Minibinder design against a transposon-related protein from Burkholderiales

The target was a Burkholderiales protein annotated as "element of external origin, transposon-related function", or possibly one domain of it.

Target sequence: MDPFADAWSVIEGWLIAEPGVSANELMDRLARMIPDAYAKKAQLRTLQRRVKAWRVERVKEMVLGSLRKHAATPTEA

Starting minibinder sequence: SNERAYREFKRAFDRLARRLRDDPEKFARIVLNILEIARPAPEEDDNPEVAEAYDDAIAVARSRGATVRQRAEALKRFFRVFLGVED

This is the structural model for those sequences.
């Protein structure tokens, strides 16, 4: 049971555009956008955990991407 | 686990630091970008060690005299504290 499943693509889009945005700000946006689901902001702790996990994974991807960009390996241009 | 996530990050990041050791300004920009993505929110993470390690990593990354090694060690210390990984 994921309270953010239907909204996650929107949330991820905001995180990509604004990497430093807080889970509180994201929750405020969801409450305005989808008040039937999020106006009470009851799932803030769950959103905080999801965003932290997303950020850790994003950092890993960024480091690996930078390695590819600056690598001089035989299998890459 | 957090230990495994930290080790995988550290392994990749140490390789990146070695590859960019001759371009410290680019490395500093990468470190600052990483810190922006991983910025702990005060209302979400009230552990003072996390906030202290974050502020230290920012200060080191912005220091004009810091080496690539110094910037890398500060960022790794932050992620160790952020993920709750011992030593």

All structures were computed, and the effect of each change was judged from a prediction of the interface rather than measured.

Step 1 was I30->R, in the binder's second helix, and it underperformed the starting design in silico. The isoleucine had only grazed target M62 and S66, whereas the arginine formed a hydrogen bond to S66. Nearby, binder I34 gained contact with target V63, but binder L16 lost target S66, and binder L20 and K26 both came away from target H70. The new bond probably did not repay the packing disturbed by a long, charged side chain. The starting design remained the parent, the design on which the next change was made.

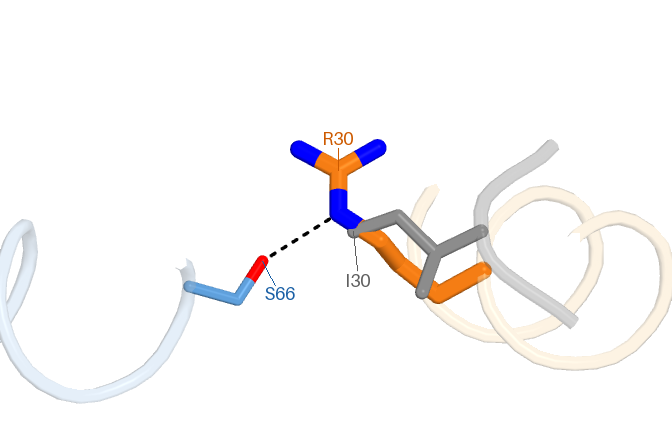
I30->R beside target S66, with the old side chain in gray, the new one in orange and the target in blue. Dashes in these pictures mark polar contacts in a single prediction; some don't hold up in repeat predictions, and the text doesn't count them.

Step 2, F79->L in the fourth helix, was predicted to be damaging. The phenylalanine had rested against target V59, which the smaller leucine hardly reached. Contacts also moved along the first helix, where binder F9, A12 and L16 picked up target K60, L67 and H70 respectively, while binder E8 lost its salt bridge to K60 and binder L20 left H70. Hydrophobic character alone seemed insufficient at position 79 without the reach of a ring. The parent kept F79.

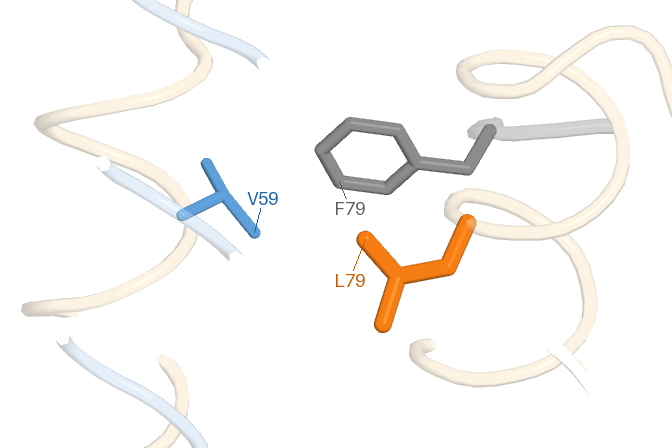
F79->L, shown with target V59.

In step 3, I34->L in the second helix outperformed the parent in silico. The isoleucine had lain against target V59 and M62, and the leucine kept V59 while exchanging M62 for V63. Binder N33 also eased away from target M62. The two side chains are the same size, but leucine branches farther from the backbone and is generally more comfortable in a helix, which may have let it sit better against these valines on neighbouring turns of the target helix. This variant became the parent.

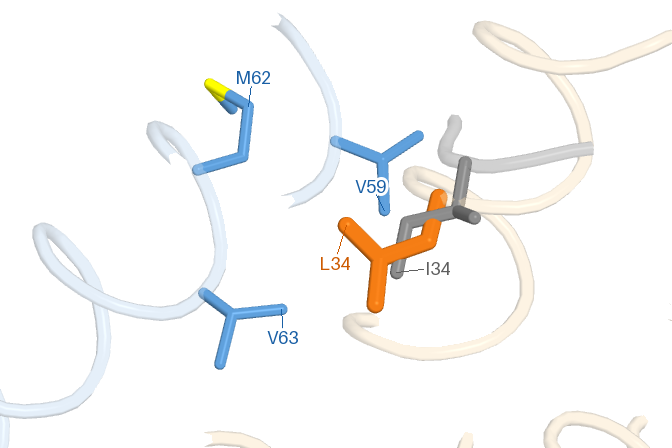
I34->L among target V59, M62 and V63.

R19->K, in the first helix, was step 4 and was predicted to be tolerated, with no clear gain. The arginine had hydrogen-bonded to the backbone of target L67 and H70 and leaned on H70. The lysine stayed against H70 but bonded to the backbone of target T73 instead, and the salt bridge from binder D45 to target K52 disappeared. One flexible, positively charged donor could apparently stand in for another. The parent was left as it was.

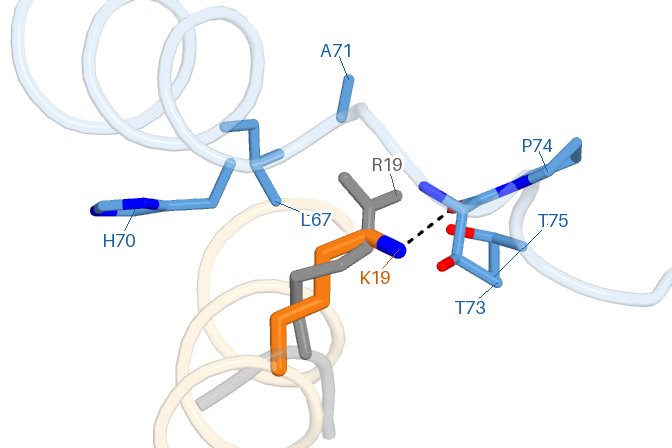
R19->K with target L67, H70, A71 and T73 to T75.

Step 5 introduced L16->S in the first helix, and the variant underperformed in silico. The leucine had nestled among target V63, S66 and L67, while the small, polar serine only brushed L67. The binder shifted on the target, bringing its N2, A5 and F9 to target K60 but losing the E8 salt bridge to that lysine. Binder F9 also left target V59, and binder R15 left target L67. This suggested that the leucine helped seat the helix on a largely nonpolar patch, and the change was dropped.

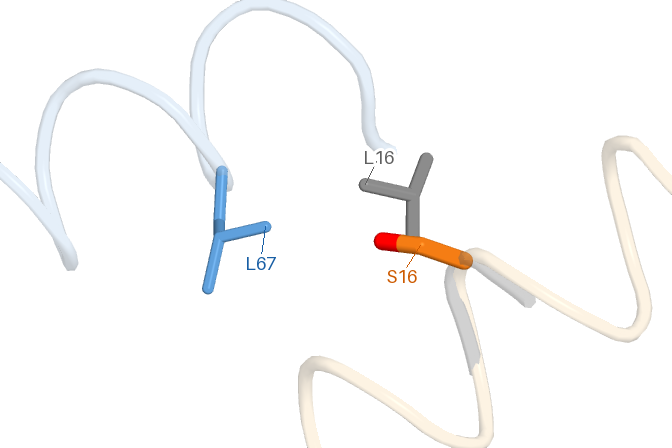
L16->S near target L67, with the old binder superimposed on the new pose.

Step 6, R19->Q, came out about level with the parent in silico. The shorter, neutral glutamine gave up the arginine's hydrogen bonds to the backbone of target L67 and H70 and made only glancing contact with those residues. Together with the lysine result, this implied that neither the bonds nor the charge at position 19 contributed much, perhaps because water can satisfy the same backbone groups. R19 stayed in the parent.

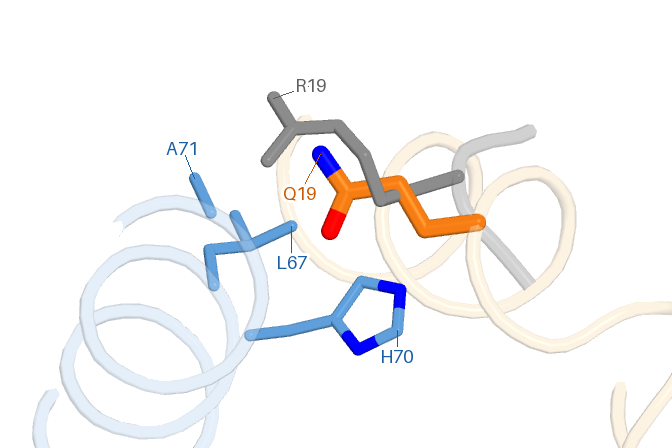
R19->Q alongside target L67, H70 and A71.

For step 7, K26->M in the second helix, the prediction was neutral. Methionine lay against target H70 as lysine had, and the other contacts were unchanged. Both residues have a long, unbranched side chain that can rest on a histidine ring, so the lysine's charge appeared dispensable. The change was not carried forward.

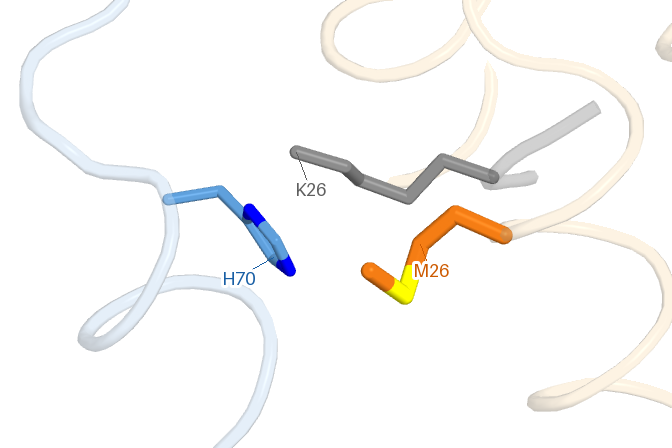
K26->M next to target H70.

Step 8 combined L34->I + F82->I and was predicted to be strongly damaging. At position 34, isoleucine held on to target V63 but lost V59. In the fourth helix, binder F82 had both lain against target K52 and hydrogen-bonded to it through its own backbone, whereas I82 did neither and merely skimmed target V56 and V59. Binder E8, F9 and R15 lost their respective contacts with target K60, V59 and L67, although binder I30 reached target H70. Undoing step 3 probably explained some of the decline and removing the ring at 82 may have added to it, but F82->I was never tested alone. Neither change was kept.

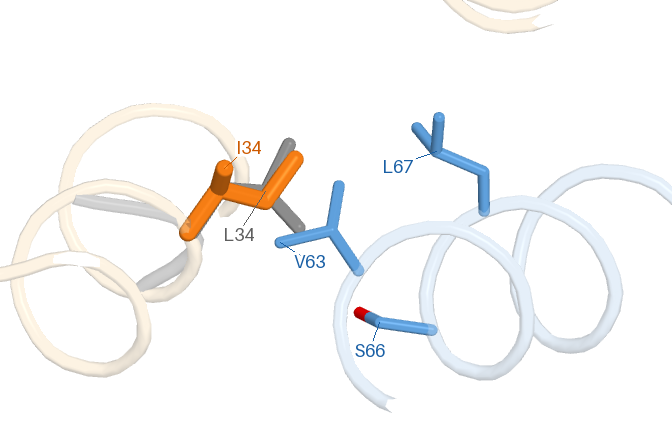
The L34->I change with target V63, S66 and L67, the old binder overlaid on the new pose.

In step 9, L34->Q + F79->S underperformed the parent by a wide margin in silico. Binder L34 had covered target V59 and V63, and binder F79 had also met V59. With both made polar, the binder could not be placed reliably on the target, so no new contacts could be read. Stripping nonpolar cover from V59 was a plausible cause, though the share of each change was unknown. The pair was discarded.

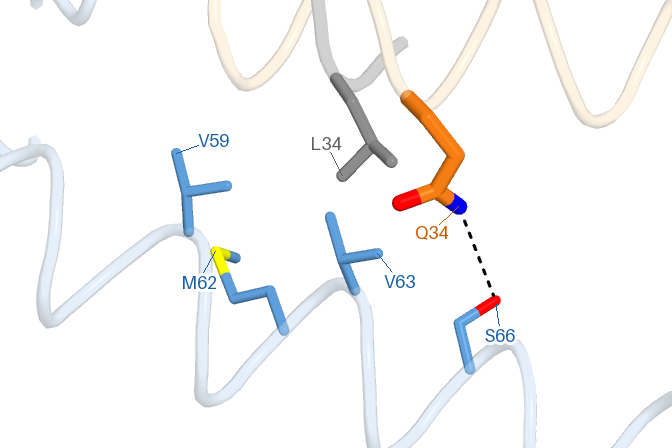
The L34->Q change with target V59, M62, V63 and S66.

Step 10 was F79->R alone, and it was predicted to be severely damaging. The phenylalanine had sat against target V59, but the arginine variant gave no trustworthy arrangement of the complex. Arginine has ample length, yet a valine offers its charged tip no partner, and the cost of taking that charge out of water was a likely reason for the result. The parent was unchanged.

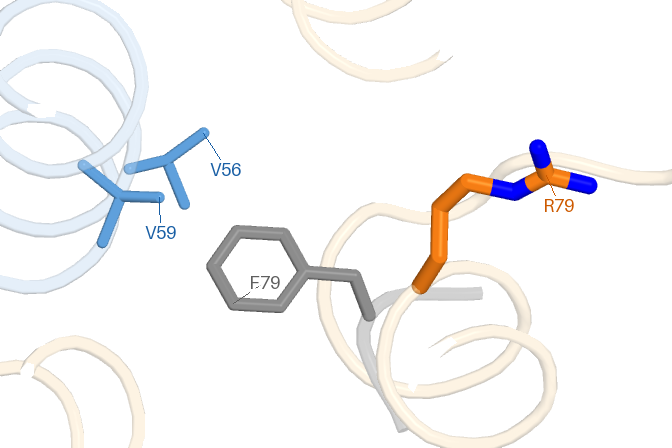
F79->R near target V56 and V59, with the variant superimposed on the earlier design's pose.

K26->I, in step 11, performed much like the parent in silico. The branched isoleucine maintained the contact with target H70, just as lysine and methionine had. Side chains of quite different shape and charge were thus about equivalent here, which suggested an undemanding contact with little to gain from added hydrophobicity. K26 was retained.

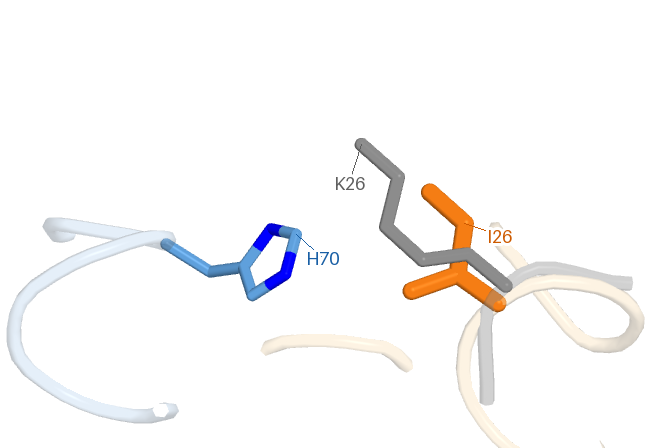
K26->I next to target H70.

Step 12 made I37->V in the second helix, a change predicted to be advantageous. The isoleucine had contacted target R58, V59 and M62. Valine, one carbon smaller, preserved all of these, and its backbone formed a hydrogen bond to target R55 that had been present in the starting design but was absent from the parent. The trimmed side chain may have let the backbone settle more readily against the target. V37 joined L34 in the new parent.

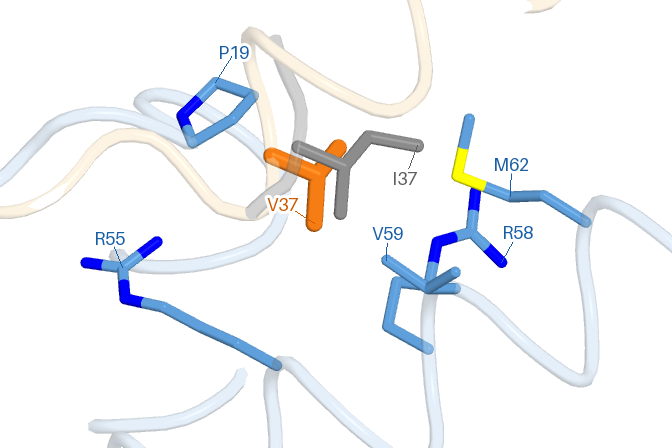
I37->V amid target P19, R55, R58, V59 and M62.

In step 13, N33->K in the second helix was predicted to be tolerated without benefit. Asparagine and lysine alike made only marginal contact with target M62. Elsewhere, binder A12 gained target L64 and binder F79 lost target V56. Position 33 seemed too peripheral for the added length and charge to matter, and the change was not adopted.

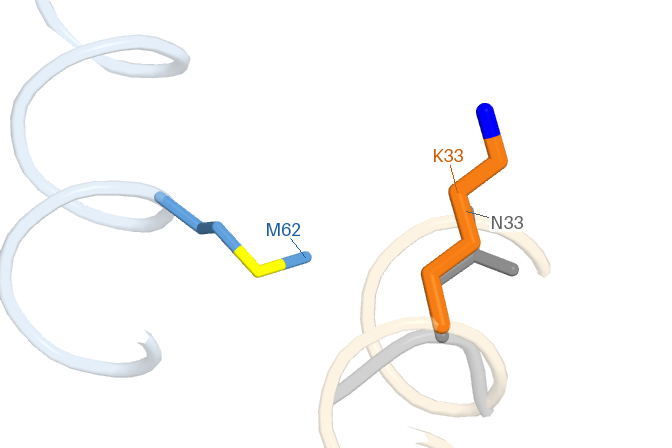
N33->K beside target M62.

Step 14, F13->H in the first helix, underperformed heavily in silico. The phenylalanine had pressed against target V63, which the histidine scarcely reached, and binder F79 lost its contact with target V56. Histidine is also aromatic, but it is smaller and much more polar. The size of the effect suggested that this site needed a large nonpolar surface to meet the valine, and possibly to support the binder's own fold. The parent kept F13.

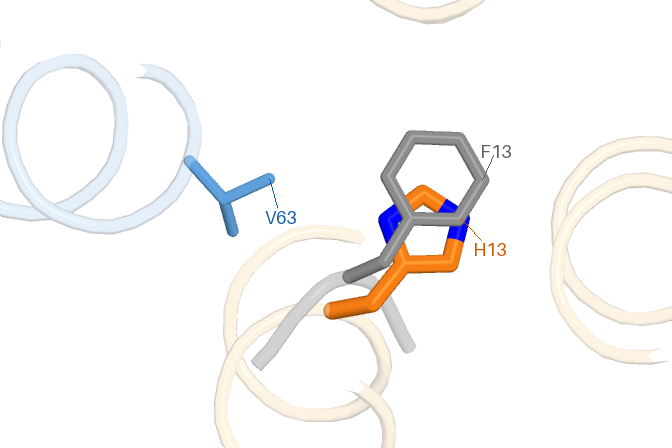
F13->H facing target V63.

Step 15 was F79->Y, which greatly outperformed the parent in silico. The phenylalanine had touched target V56 and V59, while the tyrosine kept only V59, and the salt bridge between binder E8 and target K60 was lost. These contacts did not explain the gain. Set beside the leucine and arginine results, the outcome was consistent with a preference for an aromatic ring here, but the role of the hydroxyl remained unclear. Y79 was carried forward.

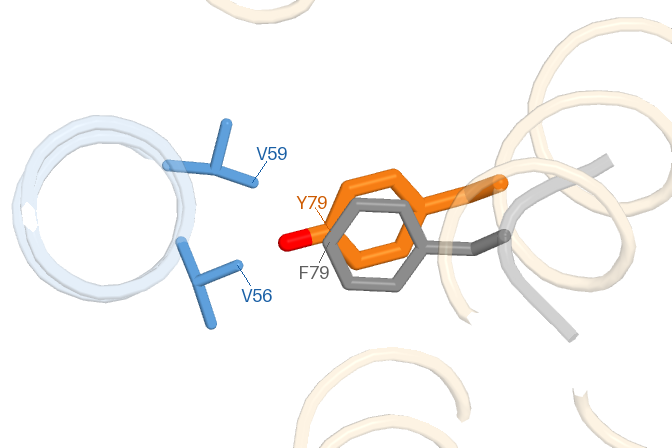
F79->Y with target V56 and V59.

Step 16 paired A38->L + F82->W and was predicted to be advantageous. In the second helix, the alanine had made no consistent contact with the target, whereas leucine extended to target V59. Tryptophan preserved the phenylalanine's packing and backbone hydrogen bond with target K52 and spread onto target R55 and V56. Binder E8 recovered its salt bridge to target K60, binder L16 regained target V63, and binder R19 moved its packing from target L67 to H70. Both larger side chains plausibly filled unused space at the interface, though neither could be credited separately. Both entered the parent.

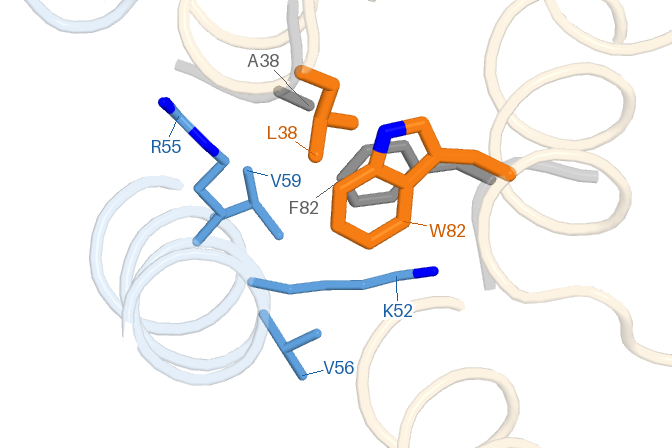
A38->L + F82->W with target K52, R55, V56 and V59.

In step 17, L34->R + L38->F was predicted to be highly damaging. Binder L34 had been lodged against target V59, M62 and V63, with binder L38 also on V59, and the variant had no dependable placement from which to read contacts. A charge in the middle of this hydrophobic patch was the chemically likelier culprit, although the bulkier residue at 38 could have contributed. The parent stood.

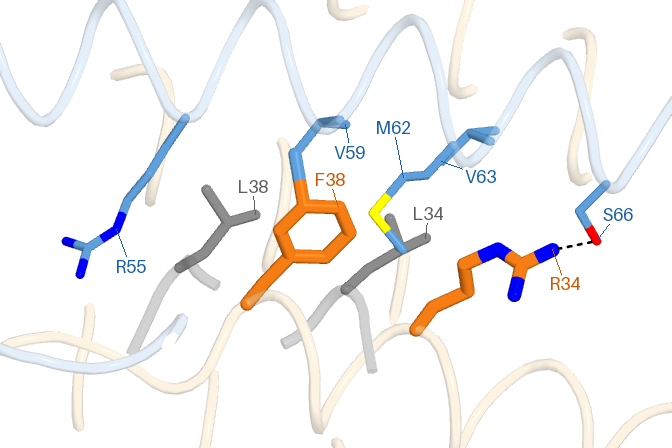
L34->R + L38->F with target R55, V59, M62, V63 and S66.

Step 18, V37->I + L38->F, underperformed in silico. Isoleucine kept most of the valine's contacts, including the backbone hydrogen bond to target R55, but lost target P19, while phenylalanine met target V59 as leucine had. Binder P40 gained target G20 and S22, but binder R15 lost target L67, binder L16 lost target V63, and binder R19 slid from target H70 to L67. Extra bulk on the second helix may have unsettled the first. Because the pair also reversed step 12, L38->F could not be blamed alone, and the milder decline than in step 17 pointed toward L34->R as the main problem there. The changes were not kept.

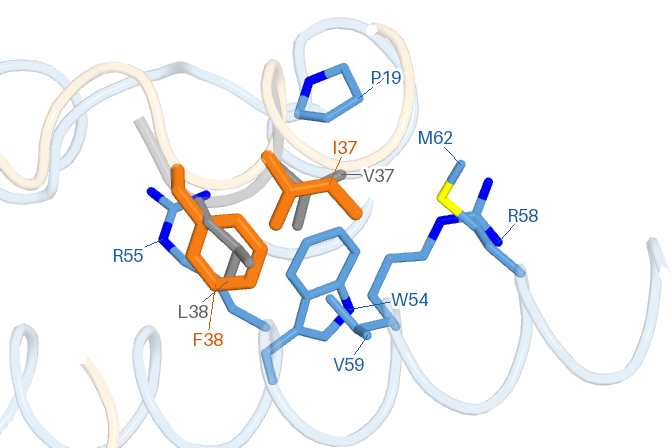
V37->I + L38->F with target P19, W54, R55, R58, V59 and M62.

The best design came from step 16. It carried I34->L + I37->V + A38->L + F79->Y + F82->W, far outperformed the starting design in silico, and had a confidently predicted interface.

Final sequence: SNERAYREFKRAFDRLARRLRDDPEKFARIVLNLLEVLRPAPEEDDNPEVAEAYDDAIAVARSRGATVRQRAEALKRFYRVWLGVED

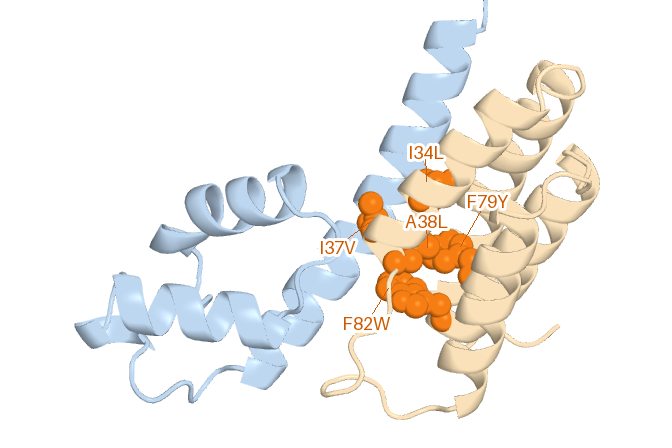
The whole final complex, with the target in pale blue, the binder in pale orange and the side chains that differ from the start as orange spheres.

Overall, the predictions favored a binder that covered the nonpolar helical face formed by target V56, V59, M62, V63 and L67. In the binder's first helix, this meant a large nonpolar ring at F13 against target V63 and a leucine at 16 spanning target V63 to L67. In the second, it meant aliphatic residues of closely matched shape, with leucine preferred to isoleucine at 34 and valine to isoleucine at 37. In the fourth, it meant an aromatic residue at 79 against target V59, with tyrosine the best of those tried. Tryptophan at 82, across target K52, R55 and V56, was favored together with leucine at 38.

Binder positions 19, 26 and 33 accepted the substitutions tried without improving, and individual hydrogen bonds or salt bridges were poor guides to the outcome. The predictions argued against arginine at 30 or 79 and probably at 34, against smaller or more polar residues at 13 and 16, and against giving up the ring at 79 and possibly at 82.